# A minibinder for a DUF1330 domain

The target is a DUF1330 domain-containing protein from Pseudomonadota.

Target sequence: MSVIAIVNIEISDIEKYVESGYVEHAGSTVTQYGGTYLVRAGNTVVIEGDPKPARVILIEFDSMENFNKWYDSNEYAPWKKVRHRLAKNDMFVVEALSKEDSNLIASANDA

Starting binder, 76 residues: SEEKLEKILDRYEQKFSPAHNYYKPYLNKFYASSKEGDEDSEEFKEAKAMLKKYEKEQKELRKIYLEAMREAKKSD

All structures and binding effects here are computed, not measured.

## Contacts along the two helices

Q: Does Leu5Ile + Glu13Asp + Tyr31His + Arg70Leu weaken or strengthen the binder's predicted grip? Its Leu5 touches target Ile14, Glu13 pairs with target Arg55, Tyr31 rests on target Gln32, and Arg70 pairs with target Glu15 and Glu19.

A: Weakens it greatly, leaving no reliable model of the complex. Shortening Glu13 and uncharging Arg70 may break salt bridges, but the swaps cannot be judged separately.

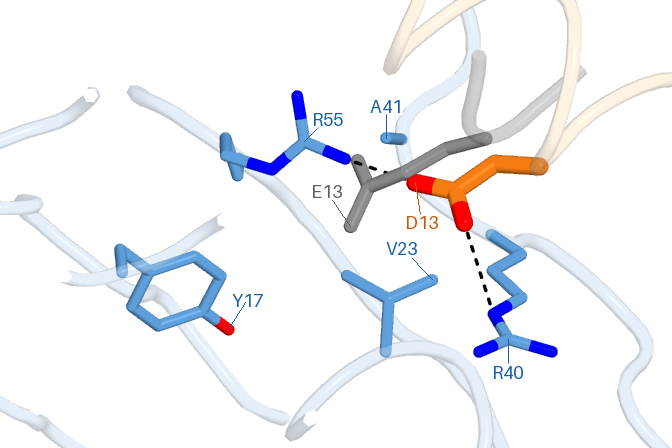
Glu13Asp near target Arg40, Ala41 and Arg55, with the old side chain gray, the new one orange and target residues blue. Dashes in these pictures mark polar contacts in a single prediction; the text follows the consensus of the predictions, so the two can differ.

Q: Which direction does predicted binding move with Glu6Val + Ser17Glu + Lys24Thr + Arg62His? Binder Glu6 touches target Ile14, Ser17 grazes target Arg40, Lys24 hydrogen-bonds to target Gly35 and Thr36, and Arg62 meets target Val18 and Glu24.

A: Steeply downward, with no convincing placement. Threonine and histidine may be too short to replace the long basic side chains.

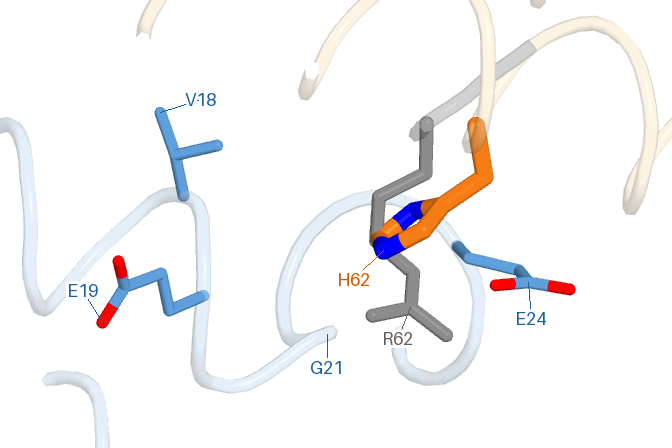
Arg62His near target Val18, Glu19 and Glu24.

Q: Could Leu9Val cost the binder some predicted grip? Leu9, in helix 1, nestles against target Ile14, Tyr17 and Arg55.

A: Yes, the grip loosens drastically, and the model cannot place this mutant with confidence. Valine is still hydrophobic but is shorter and branches next to the backbone, suggesting that this spot needs leucine's reach and shape.

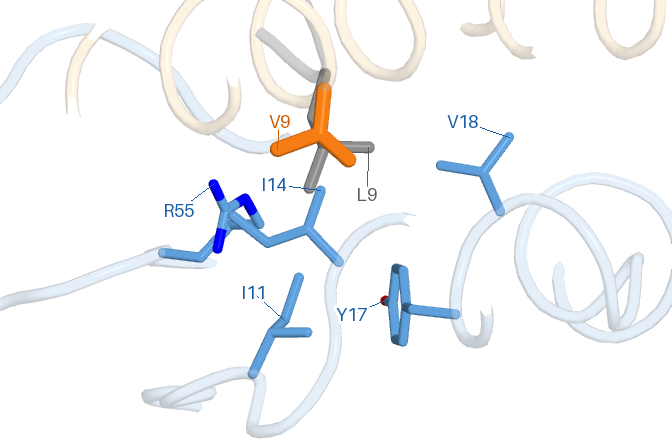
Leu9Val among target Ile14, Tyr17 and Arg55.

Q: Assume Glu3Ala is introduced near the binder's N-terminus, where Glu3 makes no lasting target contact. Is binding predicted to drop?

A: No, it is predicted to stay about level. Alanine also stays clear of the target, which probably explains the indifference. The starting design remains the best so far.

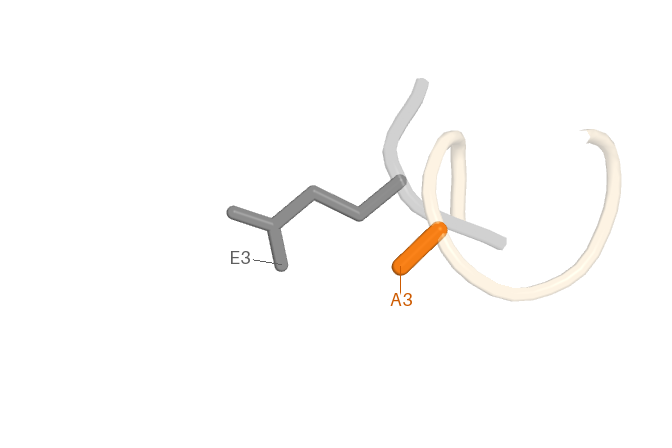
Glu3Ala, with no target residue close enough to show.

## The middle of the interface

Q: For predicted binding, is Phe16Val an upgrade or a downgrade? The binder's Phe16 lies against target Val23, Glu24, Gly27 and Arg40.

A: An upgrade, and the swap is carried forward. Val16 touches only target Val23, and binder Leu9 loses its contact with target Tyr17. Fewer contacts do not explain a gain; perhaps the bulky ring keeps helix 1 from settling comfortably.

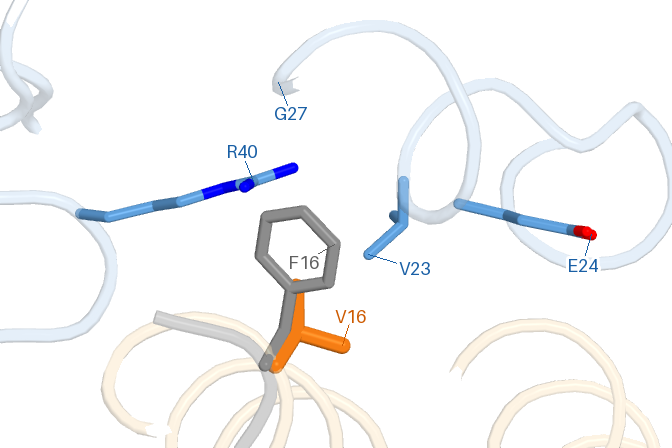
Phe16Val near target Val23, Glu24, Gly27 and Arg40.

Q: Claim: His20Leu + Lys24Arg + Leu27Ile + Arg62Lys is predicted to bind better than the best design so far. Binder His20 hydrogen-bonds to target Gly27 and Thr31, Lys24 bonds to target Thr36, Leu27 touches target Thr31, and Arg62 engages target Glu19 and Glu24. Agree or disagree?

A: Agree, and all four swaps are kept. Leu20 trades hydrogen bonds for nonpolar contact with target Gly27 and Tyr37, while Arg24 and Ile27 lean on target Thr31. Lys62 preserves the bond to the target's Glu19 backbone and the Glu24 salt bridge, and also touches its Val18. Better packing may be responsible, though no single swap can take the credit.

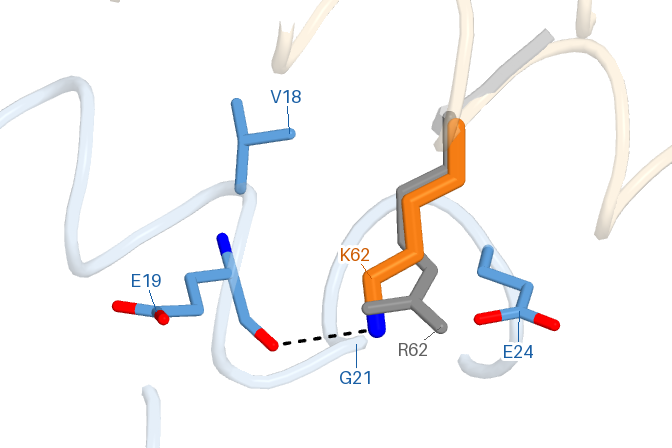
Arg62Lys near target Val18, Glu19 and Glu24.

## The first half of helix 1 and other contacts

Q: Does Glu2Arg weaken or strengthen the predicted grip? Binder Glu2 only brushes target Ile14.

A: Weakens it. Arg2 lies against target Ile14 and hydrogen-bonds to the backbone of target Ile11 and Ser12, but binder Glu13 loses touch with target Ala41. The new bonds do not account for a decline; reversing the charge might disfavor the helix's N-terminus or shift its seating.

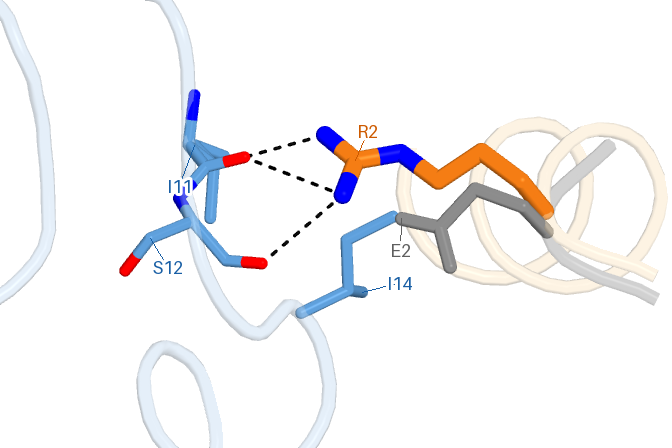
Glu2Arg near target Ile11, Ser12 and Ile14.

Q: Which way does predicted binding move with Tyr12His + Val16Pro + Tyr31Phe + Lys73Leu? Binder Tyr12 covers target Val18 and Val23, Val16 now just skims target Val23 and Arg40, Tyr31 touches target Gln32, and Lys73 pairs with target Glu15.

A: Far downward, with no dependable bound structure. A mid-helix proline is a natural suspect, since it breaks backbone hydrogen bonding, but the smaller ring at 12 and the lost charge at 73 could also matter.

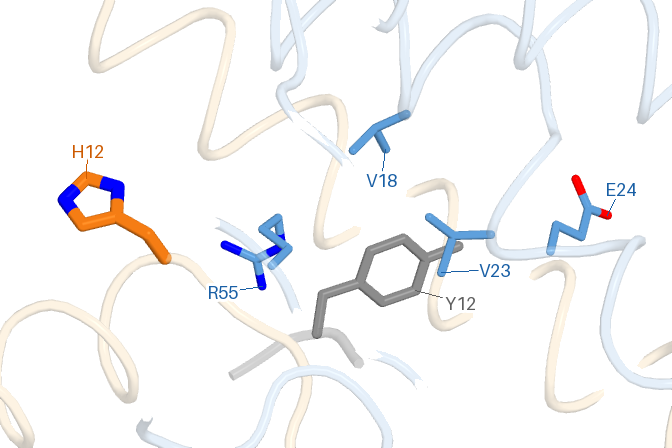
Tyr12His, laid onto the earlier design's pose, near target Val18, Val23 and Glu24.

Q: Could Lys15Leu cost the binder some predicted grip? Its Lys15, in helix 1, has no steady partner on the target.

A: Yes, the grip loosens sharply. Leu15 finds no partner either, and binder Val16 sits more firmly on target Val23, so the contacts leave this unexplained. An effect on the binder's own fold or charge is possible.

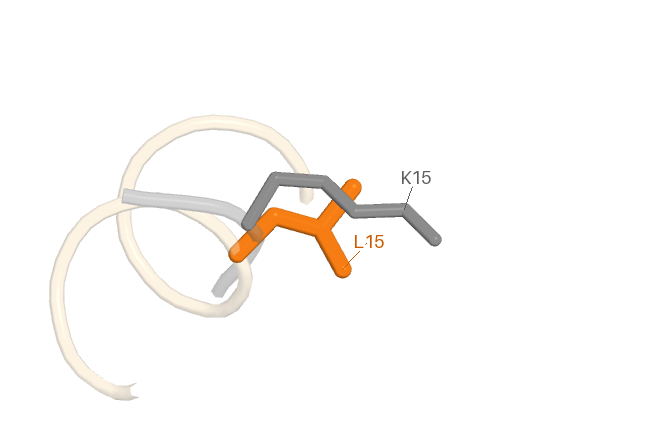
Lys15Leu, with no target residue within drawing range.

Q: Assume Glu6Lys is introduced, where binder Glu6 rests against target Ile14. Is binding predicted to drop?

A: Yes, it is predicted to drop. Lys6 still touches target Ile14, so charge is a likelier cause than packing: target Arg55 is nearby and may repel a lysine.

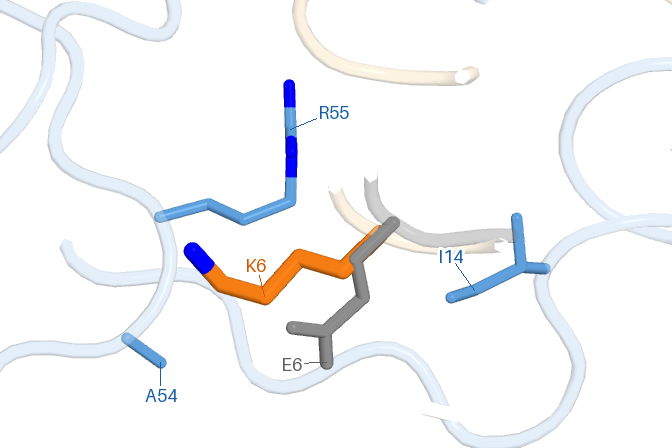
Glu6Lys near target Ile14, Ala54 and Arg55.

## The charged patches and their neighbors

Q: Is Leu9Phe + Tyr31Trp + Lys62Phe + Arg70Ile a predicted upgrade or downgrade? Binder Leu9 touches target Ile14 and Arg55, Tyr31 touches target Gln32, Lys62 pairs with target Glu24, and Arg70 with target Glu15 and Glu19.

A: A severe downgrade, without a trustworthy pose. Hydrophobic residues at 62 and 70 cannot pair with the target's glutamates, and phenylalanine may fit poorly where leucine sits.

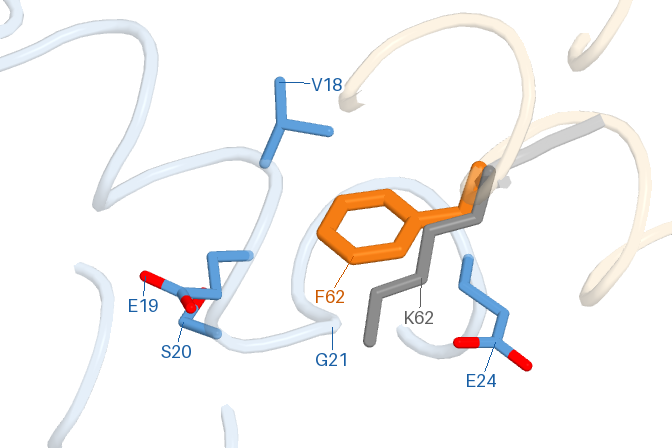
Lys62Phe, superposed on the earlier design's pose, near target Val18, Glu19 and Glu24.

Q: Claim: Glu6Asp + Leu9Glu + Glu13Asp + Lys73Phe improves predicted binding over the best design so far. Binder Glu6 and Leu9 touch target Ile14, Glu13 pairs with target Arg40 and Arg55, and Lys73 with target Glu15. Agree or disagree?

A: Disagree; it is predicted to bind far worse, and its position is uncertain. Glu9 would put a charge against a hydrophobic side chain, Asp13 may fall short of the arginines, and Phe73 cannot form a salt bridge. Any of these could contribute.

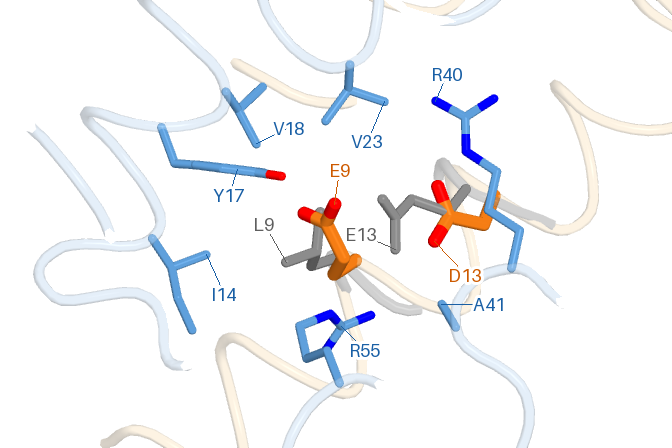
Leu9Glu and Glu13Asp, laid onto the earlier design's pose, near target Ile14, Arg40 and Arg55.

Q: Does Glu13Gln + Leu20Met + Arg24Tyr + Lys35His weaken or strengthen the predicted grip? Binder Glu13 bridges target Arg40 and Arg55, Leu20 meets target Gly27 and Tyr37, Arg24 touches target Thr31, and Lys35 grazes target Tyr33.

A: Weakens it greatly. Gln13 hydrogen-bonds to target Arg55 and touches Val23, but its salt bridges are gone. Met20 loses target Tyr37, Tyr24 stays on target Thr31, and His35 skims target Glu75. Neutralizing position 13 is a plausible cause, though not an isolated one.

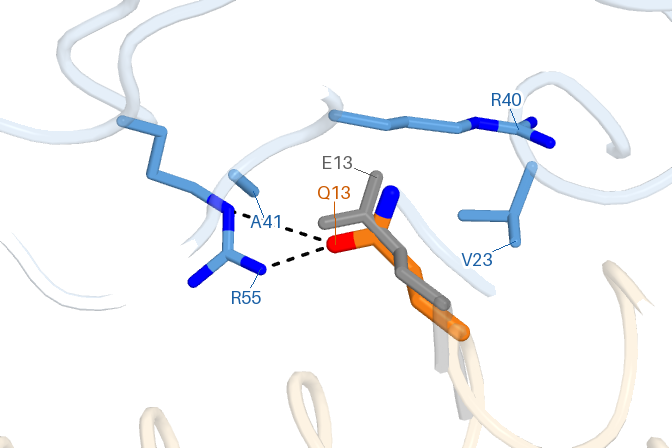
Glu13Gln near target Val23, Arg40 and Arg55.

Q: Which direction does predicted binding take with Glu6Thr + Leu9Glu + Lys59Arg + Arg70Lys? Binder Glu6 and Leu9 touch target Ile14, Lys59 brushes target Glu24, and Arg70 pairs with target Glu15 and Glu19.

A: Sharply downward, with no credible docking. The swaps at 59 and 70 conserve charge, so suspicion falls more on helix 1. Every mutant that replaces Leu9 fares far worse, although only valine is tested alone.

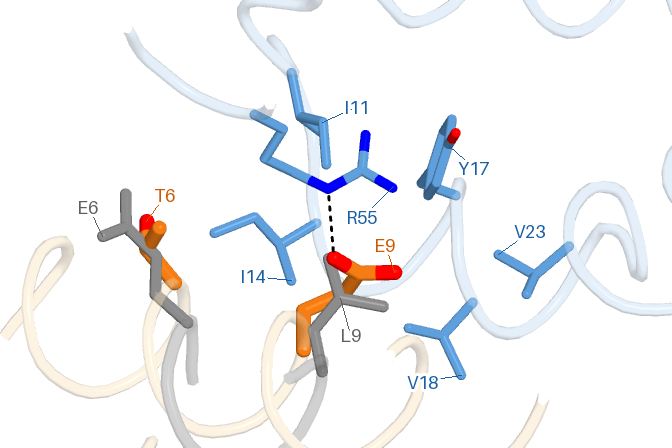
Leu9Glu and Glu6Thr near target Ile14, Tyr17 and Arg55.

## Around target Thr31 and along helix 2

Q: Could Asn28Gln cost the binder some predicted grip? Its Asn28 makes only glancing contact with target Thr31 and Gln32.

A: No, the grip tightens, and this mutant becomes the best design so far. Gln28 lies against target Thr31 and hydrogen-bonds to its backbone, probably because the extra methylene brings the amide within reach. Binder Arg24 also gains a bond to the target's Gly35 backbone, and binder Tyr54 meets target Ser28.

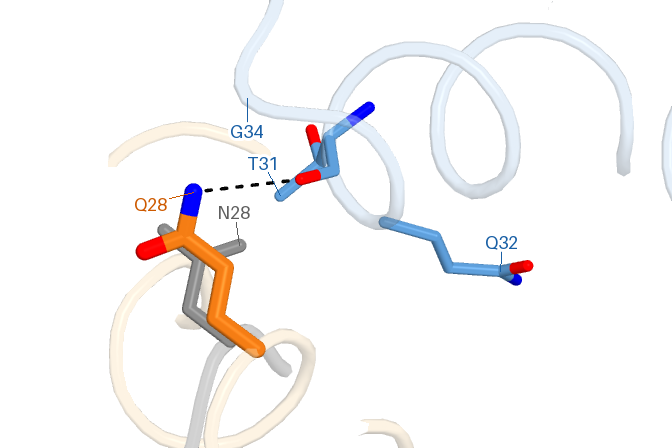
Asn28Gln near target Thr31, Gln32 and Gly34.

Q: Assume Ile64Leu is introduced in helix 2, where binder Ile64 has no regular target contact. Is binding predicted to drop?

A: No, it is predicted to stay roughly level, and the swap is not kept. Leu64 is similar in size and chemistry and likewise stays off the target.

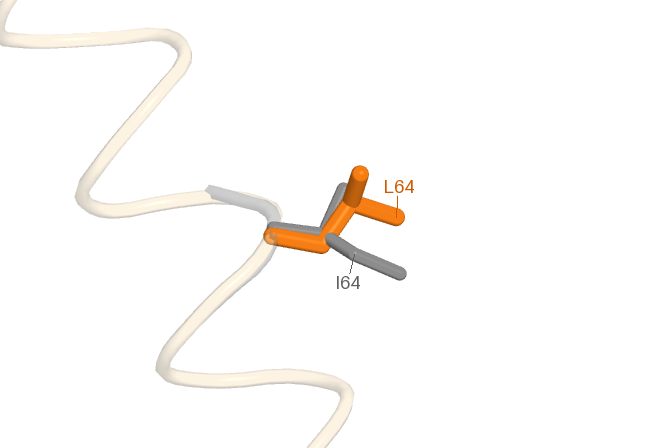
Ile64Leu, with no target residue near enough to draw.

## What the target wants

The best design overall carries Phe16Val + His20Leu + Lys24Arg + Leu27Ile + Asn28Gln + Arg62Lys. It is predicted to bind far better than the starting design, with a confidently modelled interface.

Final sequence: SEEKLEKILDRYEQKVSPALNYYRPYIQKFYASSKEGDEDSEEFKEAKAMLKKYEKEQKELKKIYLEAMREAKKSD

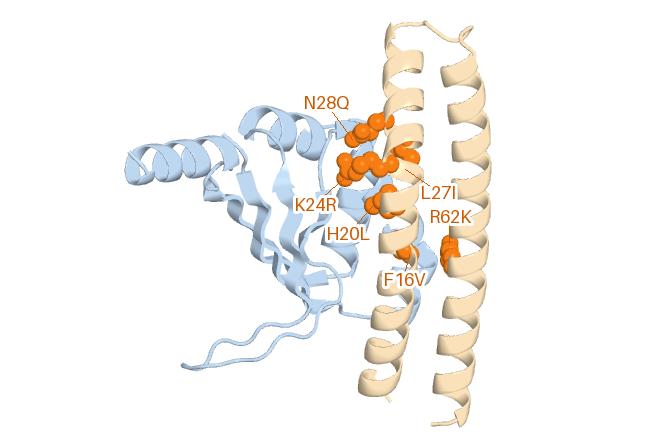
The final complex, with the target pale blue, the binder pale orange and side chains that differ from the start as orange spheres.

The predictions favor hydrophobic cover for target Ile14, Val18 and Val23, supplied by binder Leu5, Leu9, Tyr12, Leu66 and Met69, with leucine's shape important at 9. They also favor complementary charges: binder Asp10 and Glu13 at the target's Arg40 and Arg55 patch, and binder Lys62, Arg70 and Lys73 facing its Glu15, Glu19 and Glu24. Evidence for these pairings comes from modelled contacts and combined swaps.

Valine is preferred to phenylalanine at binder position 16, and glutamine to asparagine at 28, where it reaches the target's Thr31 backbone. Leu20, Arg24 and Ile27 suit the surface around target Gly27, Thr31 and Tyr37, as part of a group with Lys62.

The predictions argue against replacing Leu9, reversing the charge at 2 or 6, and putting leucine at 15 despite its lack of contacts. Less certainly, they disfavor proline within helix 1 and shortening or neutralizing the side chains that form salt bridges.